The starting design is an antibody Fv, made of a heavy chain (HC) and a light chain (LC) variable domain, modelled against a transcription elongation factor.

Target sequence: MGGRKRKKVVKRVPKRLPTVFSCPECGGKAVRIDIDREAGTARVKCGRCKLEALIPISSIESAVDAYGKFIDDYYGGGKFIVQRKAAQTS

Starting design: VH: EVQLVQSGAEVKKPGSSVKVSCKASGGTFNNLDISWVRQAPGQGLEWMGGIRSVVDTTNYAQKFQGRVTITADESTSTAYMELSSLRSEDTAVYYCARLGISLHGGHSWGQGTLVTVSS VL: NFMLTQPHSVSESPGKTVTISCTRSSGSIEDYDVYWYQQRPGSAPTTVIYRDSNRASGVPDRFSGSIDSSSNSASLTISGLKTEDEADYYCQSYDSSTSGQVFGGGTKLTVL

Structure prediction before any mutation:
């Protein structure tokens, strides 16, 4: 990475291979995990069935750690599963 | 709604084994996540173990470790529980059930399979 | 590894309210959701409450579930008690240490 950057606010995006996991709800290999270190959370979302969770993580936890917590949460009742209420009749 | 249909009642001798089947069908059925729960006469519900087909794991209650084997055949949507070295205190109704979260409902129990162990 | 402790039996008159407790022996009751099952004699259990406080489909709104973190317990409350509510009731929660499920000992509800 030898580029001398100008003072633009454009930041170099870290290279990160996508990691896709199996969804315990639908069975699809469509779960992606986005870690937000500033918030201390991992957003877990199935691209197929739209199951979504917001998992608390420590500063050292990886996507695999977040997936493990998500699996435990899923089988434990889904406390961190984002609940989509049935739409109120609008 | 997922339907769970179990194999019929069995009478077994002490020291033998039993294998109970649980076929899943209907409803929103996306995985073969099945728990096995037994109930001795006049007693409460007791979790024996379960299989999580999506993550390819099987877990057993410590009490049954070494005597119970839980398997699944995804091509037939059927889970199996095998209990070996049977004793009279294994006389119970054996249930299969889906005990995980479902965003669309779908907690289902099989009808139960009575296993009687007697000389 | 934890236990869920329920009273062995409770009884109350029709039209009254009964509460069945479910106390977790170690760890927090808030860690994982609590489920409640109804079992009539000779029948498989059926779900009445899922995820602490949600009624399963077809369950009357006189059934409610709640969590009390200070006593580390869950409760099933049945108001307007009817003779058809006479059954055994079980609570259940997830145990992450075994990746398994724990049932309470069950409560026989008698409606007199």

Numbering runs sequentially along each chain, and binder residues always carry HC or LC. The Fv sits over the end of a target helix, Ile71 to Gly76. HC Asp33, HC Arg52 and LC Tyr94 gather around target Tyr75, while HC Ile101 rests on Tyr74. Just past the helix, LC Asp33 and LC Asp52 form salt bridges with target Lys79, and the heavy chain also covers a separate loop around target Pro24. All structures and binding effects here come from computation, not experiment.

The first design alters this baseline by HC R52F + HC D56G, and its predicted grip on the target loosens. HC Arg52 ordinarily lies against target Tyr75, whereas HC Asp56 has no lasting contact. The variant cannot be placed reliably, so there are no new contacts to explain the loss.

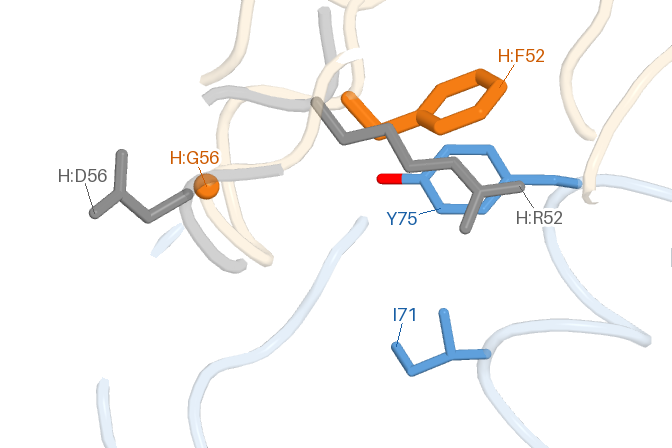
HC R52F + HC D56G near target Ile71 and Tyr75, with old side chains in gray, new ones in orange and target residues in blue. These views use one predicted model apiece and draw its polar contacts as dashes; the text follows the consensus of the predictions, so the two can differ.

When introduced into the baseline, LC S99K + LC Q101Y improves predicted binding. The serine only grazes target Asp72, but the longer, positively charged lysine forms a salt bridge with it. Likewise, the glutamine hardly reaches target Tyr75, while the tyrosine packs against it and hydrogen-bonds to its backbone. Either change could be behind the gain, and both carry forward into the new baseline.

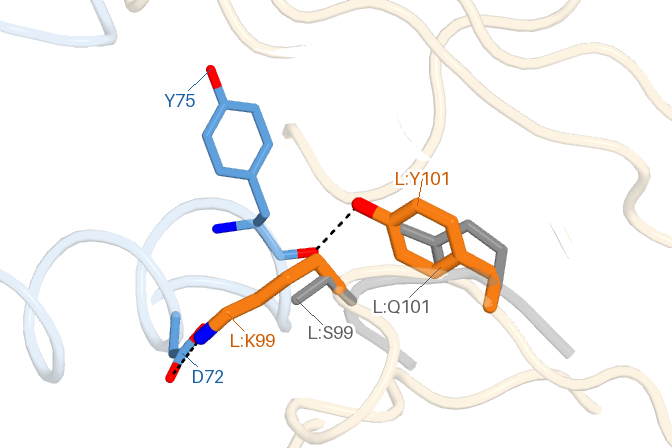
LC S99K + LC Q101Y with target Asp72 and Tyr75.

Our model suggests that HC R52Q + LC D33W severely hinders recognition. The glutamine still lies against target Tyr75, and the tryptophan keeps the backbone hydrogen bond to Gly76 while adding contacts with Gly77 and Gly78. But the binder shifts, perhaps to accommodate the large ring, and loses hydrogen bonds to target Glu25, Asp72 and Lys79.

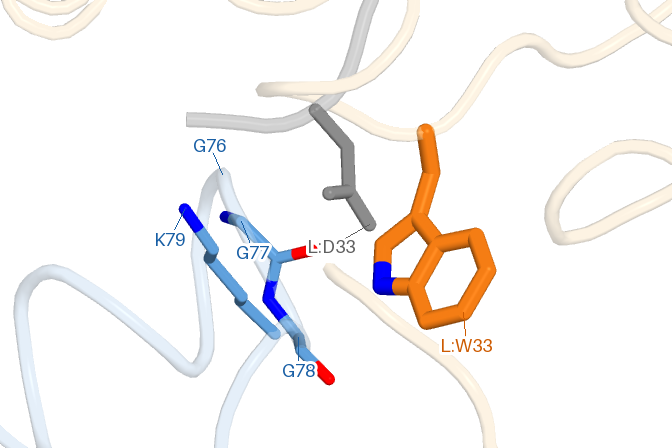
LC D33W beside target Gly76 through Lys79.

With HC R52V + HC I101M, the modelled grip weakens. The valine retains contact with target Tyr75, and the methionine covers Tyr74, as the isoleucine does, and also Gly77. A hydrogen bond from HC Asn31 to the target backbone gives way to one from HC Asn30. These modest differences do not clearly explain the decline.

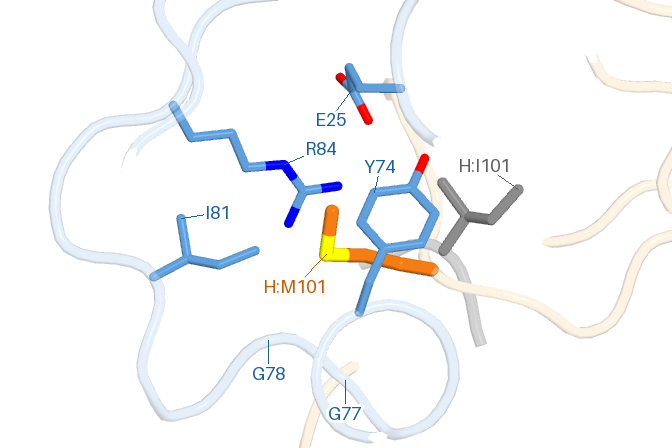
HC I101M with nearby target residues, including Tyr74 and Gly77.

Introducing HC N30S + LC K99Y sharply impairs predicted binding. The serine hydrogen-bonds to the backbone of target Glu25, which the asparagine only brushes. The tyrosine, however, scarcely meets target Asp72 and has no charge to pair with it. Losing that salt bridge is the likelier cause.

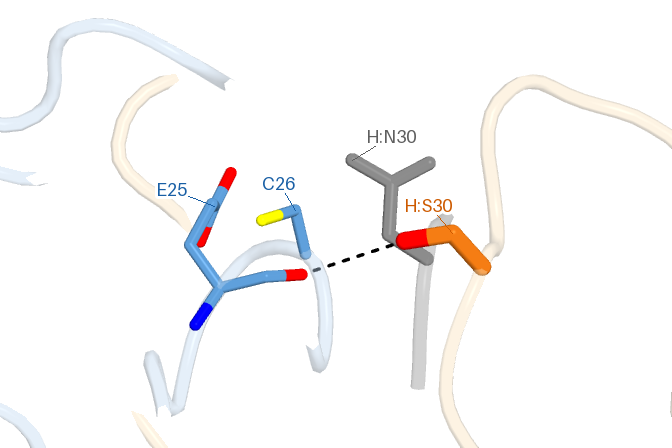
HC N30S next to target Glu25 and Cys26.

The model suggests that HC G100L + LC Y32N greatly hinders recognition. The leucine presses on target Tyr74 and Tyr75, which the glycine only skims, and the asparagine trades ring packing on Gly76 for a hydrogen bond to its backbone. The binder moves, and HC Ile101 comes off target Tyr74. The added bulk may be crowding a close fit.

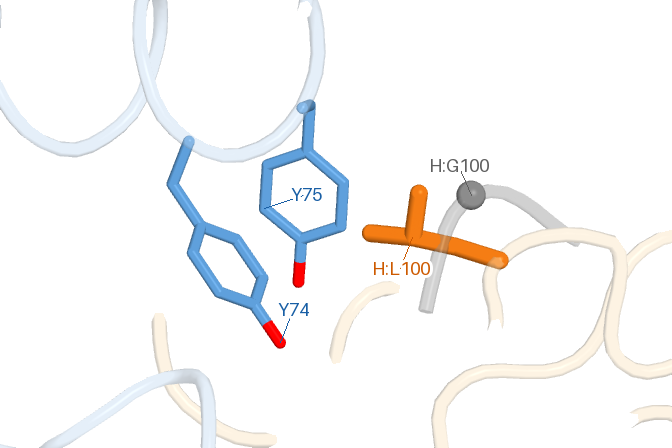
HC G100L at target Tyr74 and Tyr75, with the old binder overlaid on the new pose.

Altering the baseline by LC Y94K + LC Y101G loosens its computed grip. Both tyrosines pack against target Tyr75, and they hydrogen-bond to Asp72 and the Tyr75 backbone respectively. Without them the binder adopts a different pose, with the lysine just brushing target Gly27 and the glycine making no steady contact. The rings probably help seat the light chain on the helix.

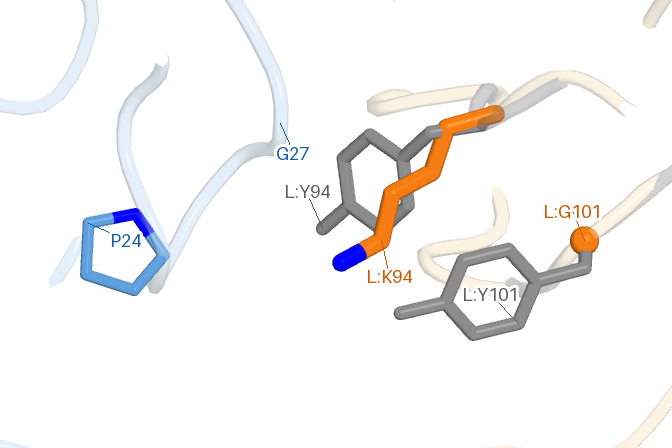
LC Y94K + LC Y101G with target Pro24 and Gly27, the old binder overlaid on the new pose.

In the next design, HC N31M + LC Y101L strongly impairs predicted binding. The asparagine's hydrogen bonds to the backbone of target Pro24 and Glu25 disappear, as does the tyrosine's hold on Tyr75. Neither replacement keeps a steady contact, and the pose shifts. Hydrophobic side chains seem poor substitutes where the target offers polar backbone groups.

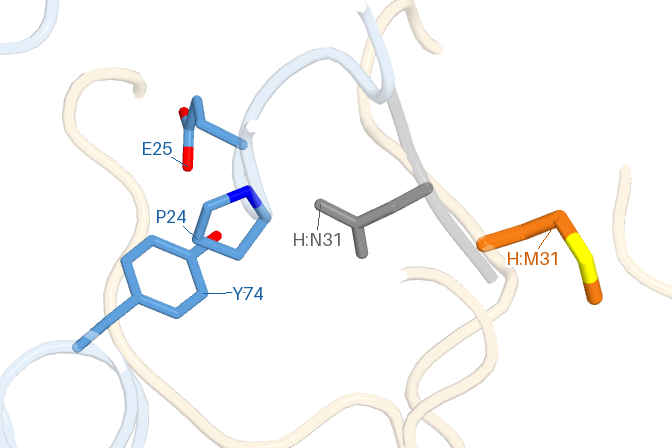
HC N31M near target Pro24, Glu25 and Tyr74.

According to the model, HC D33F + HC R52L makes recognition much worse. Both original residues lie against target Tyr75, and the aspartate also hydrogen-bonds to it. No dependable pose emerges, possibly because Tyr75 needs a polar partner that neither replacement supplies.

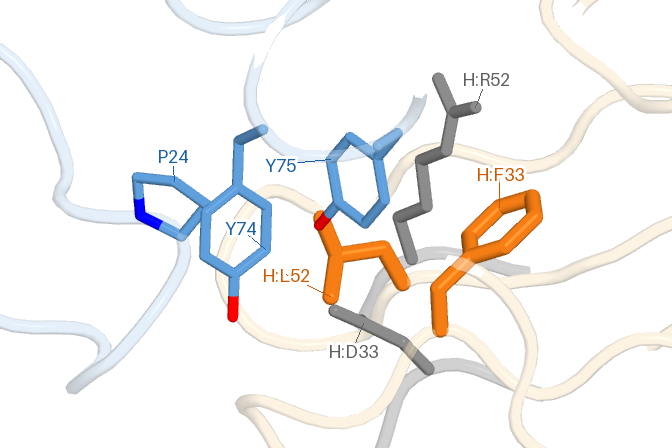
HC D33F + HC R52L overlaid on the baseline pose, with target Pro24, Tyr74 and Tyr75.

The binder is next altered by HC D33M + LC K99N, and its expected grip slackens greatly. Methionine is ill suited to the aspartate's hydrogen bond with target Tyr75, and neutral asparagine cannot reproduce the lysine's salt bridge with Asp72. Either loss could matter, though the variant's placement is too uncertain to show what happens.

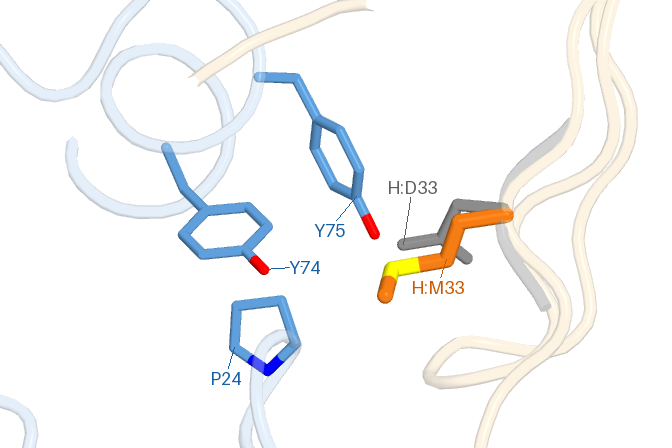
HC D33M overlaid on the baseline pose, with target Pro24, Tyr74 and Tyr75.

Adding HC G100L + LC Y94F impairs predicted binding. Phenylalanine keeps the ring against target Tyr75 and Gly76, but lacks the hydroxyl and loses contact with Asp72. The leucine packs against target Tyr75, and once again the binder shifts and HC Ile101 leaves Tyr74. That repetition supports the idea that leucine crowds this spot.

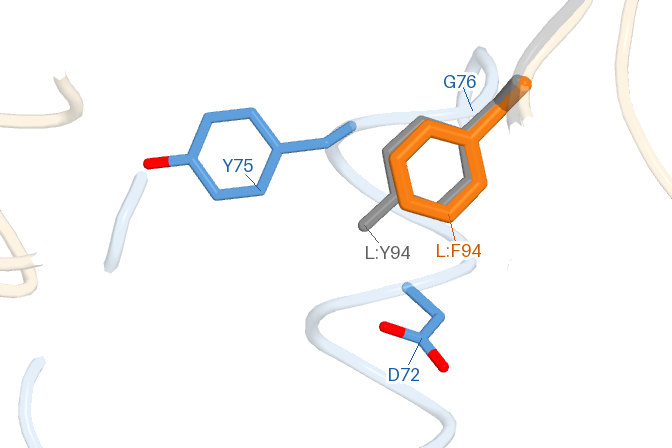
LC Y94F with target Asp72, Tyr75 and Gly76.

Our model suggests that HC R52K + LC R51V hinders recognition. The two arginines rest on target Tyr75 and Gly77 respectively. In the variant's different pose, the lysine only grazes Glu25 and Tyr74, and the valine has no lasting contact. Lysine keeps the charge but may miss arginine's flat packing surface, although the valine could equally be responsible.

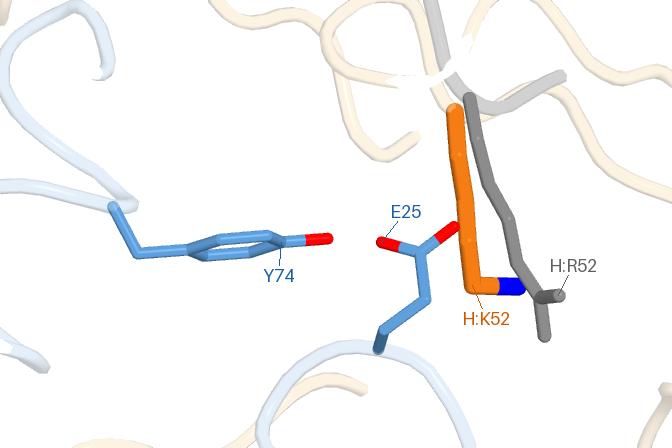
HC R52K with target Glu25 and Tyr74, the old binder overlaid on the new pose.

After HC N30E + HC S102M, the predicted grip stays about as it was. The original residues have little or no contact, whereas the glutamate touches target Cys26 and pairs with Arg48, and the methionine lies against Gly77 and Ile81. These additions bring no clear benefit, for reasons the contacts do not reveal, and neither change is kept.

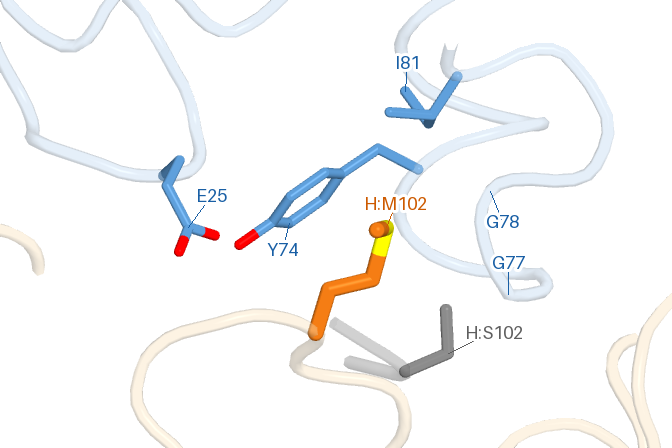
HC S102M with nearby target residues, including Gly77 and Ile81.

When introduced together, HC V54D + LC Y94W severely impairs predicted binding, leaving no trustworthy pose. The valine normally sits on target Pro24 and Gly27, which offer an aspartate no opposite charge. Tryptophan, meanwhile, is larger than tyrosine and lacks its hydroxyl for bonding to target Asp72. Both changes plausibly hurt.

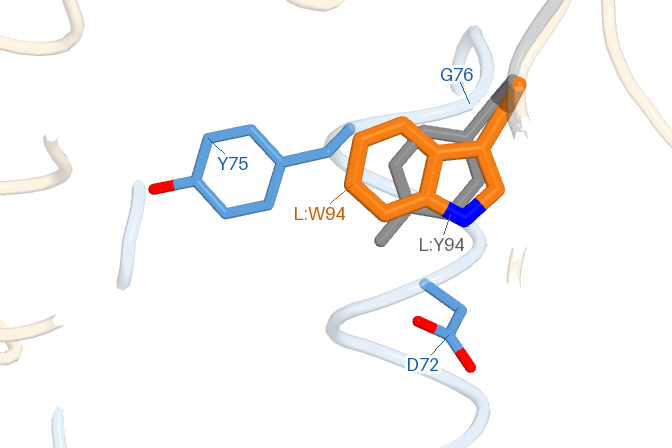
LC Y94W overlaid on the baseline pose, with target Asp72, Tyr75 and Gly76.

The model indicates that HC G100F + LC Y94L badly hinders recognition. One change puts a ring where glycine skims target Tyr74, Tyr75 and Gly77, and the other removes the ring that spans Asp72, Tyr75 and Gly76. With no reliable structure, crowding and lost packing are only plausible explanations.

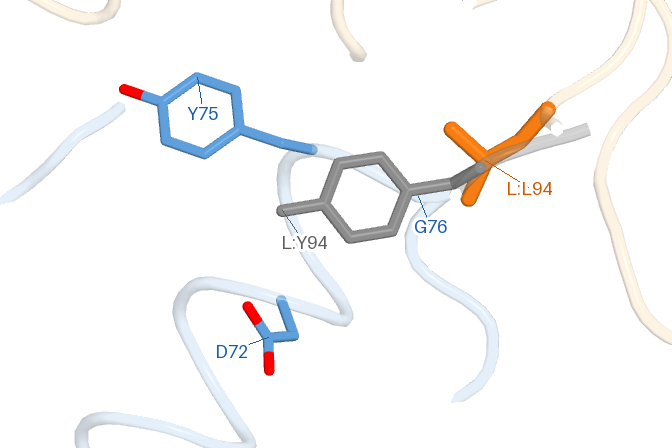
LC Y94L with target Asp72, Tyr75 and Gly76.

Altered by HC D33Y + HC G100K, the binder has a far looser predicted grip and no well-defined pose. The aspartate that hydrogen-bonds to target Tyr75 and the glycine that skims it both become much larger residues. There may be too little room for them.

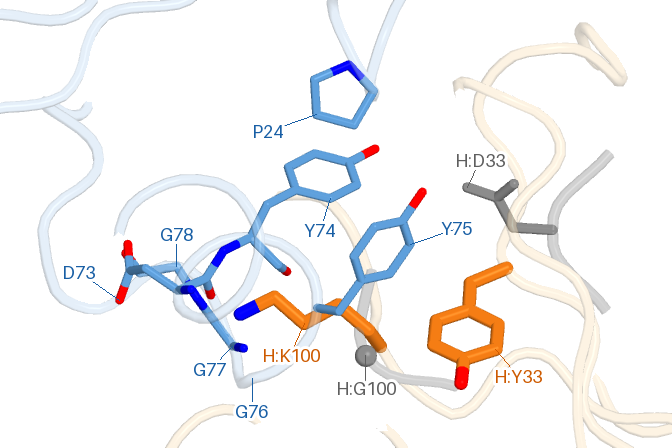
HC D33Y + HC G100K overlaid on the baseline pose, with target Pro24 and Asp73 through Gly78.

Introducing LC Y35F + LC N54E improves predicted binding. The phenylalanine rests on target Gly77, as the tyrosine does. The glutamate just reaches target Arg84, where the asparagine has no steady contact, and HC His104 gains packing on target Glu25. Attraction to the arginine may help, though the contact is faint. This design becomes the baseline.

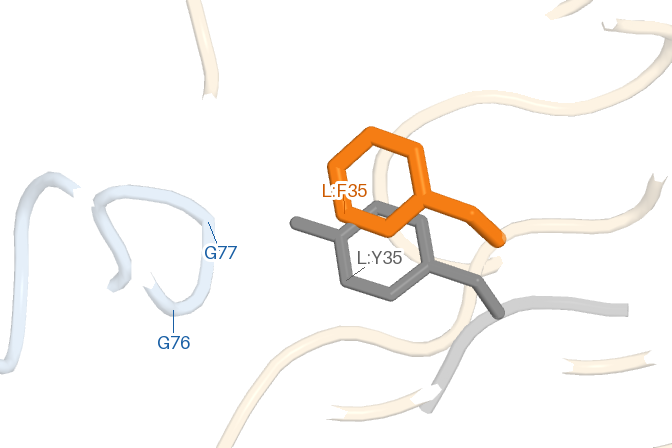
LC Y35F beside target Gly76 and Gly77.

Our model suggests that LC F35Y + LC A56Q enhances recognition. The restored tyrosine touches target Gly77 more lightly than the phenylalanine, and neither residue at LC position 56 has a steady contact, so the local picture does not explain the gain. Elsewhere, HC Asn30 and HC Asn31 gain hydrogen bonds to target Glu25 and Tyr74 respectively, and HC Leu103 meets Arg84, while HC His104 and LC Arg51 lose packing on Glu25 and Gly77. The benefit may be indirect, and both changes are kept.

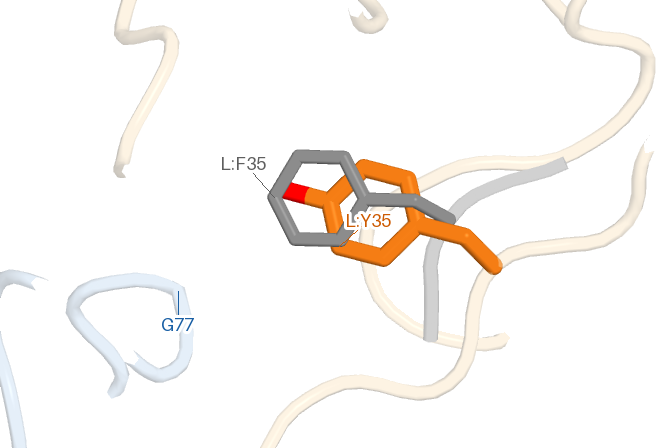
LC F35Y beside target Gly77.

That design is the best of the series and is predicted to bind far better than the start, from which it differs by LC N54E + LC A56Q + LC S99K + LC Q101Y.

Final design: VH: EVQLVQSGAEVKKPGSSVKVSCKASGGTFNNLDISWVRQAPGQGLEWMGGIRSVVDTTNYAQKFQGRVTITADESTSTAYMELSSLRSEDTAVYYCARLGISLHGGHSWGQGTLVTVSS VL: NFMLTQPHSVSESPGKTVTISCTRSSGSIEDYDVYWYQQRPGSAPTTVIYRDSERQSGVPDRFSGSIDSSSNSASLTISGLKTEDEADYYCQSYDSSTKGYVFGGGTKLTVL

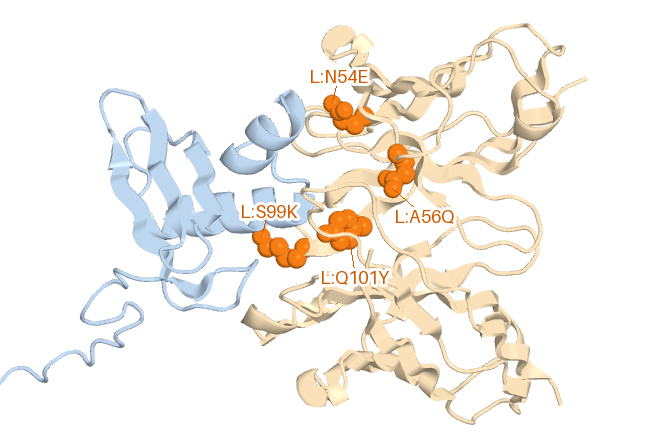
The final complex, with the target in pale blue, the binder in pale orange and side chains that differ from the start as orange spheres.

The predictions favor a binder that surrounds target Tyr75 with both packing and hydrogen bonds: tyrosines at LC 94 and LC 101, aspartate at HC 33 and arginine at HC 52. Target Asp72 suits the hydroxyl of LC Tyr94 and the positive charge of LC Lys99. At the target's Pro24 loop, the favored pairing is a hydrogen-bonding amide, HC Asn31, and a small hydrophobic side chain, HC Val54. Acidic residues suit the stretch beyond the helix, where LC Asp33 pairs with target Lys79 and Arg84, LC Asp52 pairs with Lys79, and LC Glu54 hydrogen-bonds to Gln88.

Because the changes come in pairs, these preferences for single positions remain inferences. Within that limit, the predictions favor keeping HC Gly100 small, avoiding bulky replacements for Asp33 on either chain, and preserving the light chain's rings and charge on the helix, since extra contacts alone do not reliably improve predicted binding.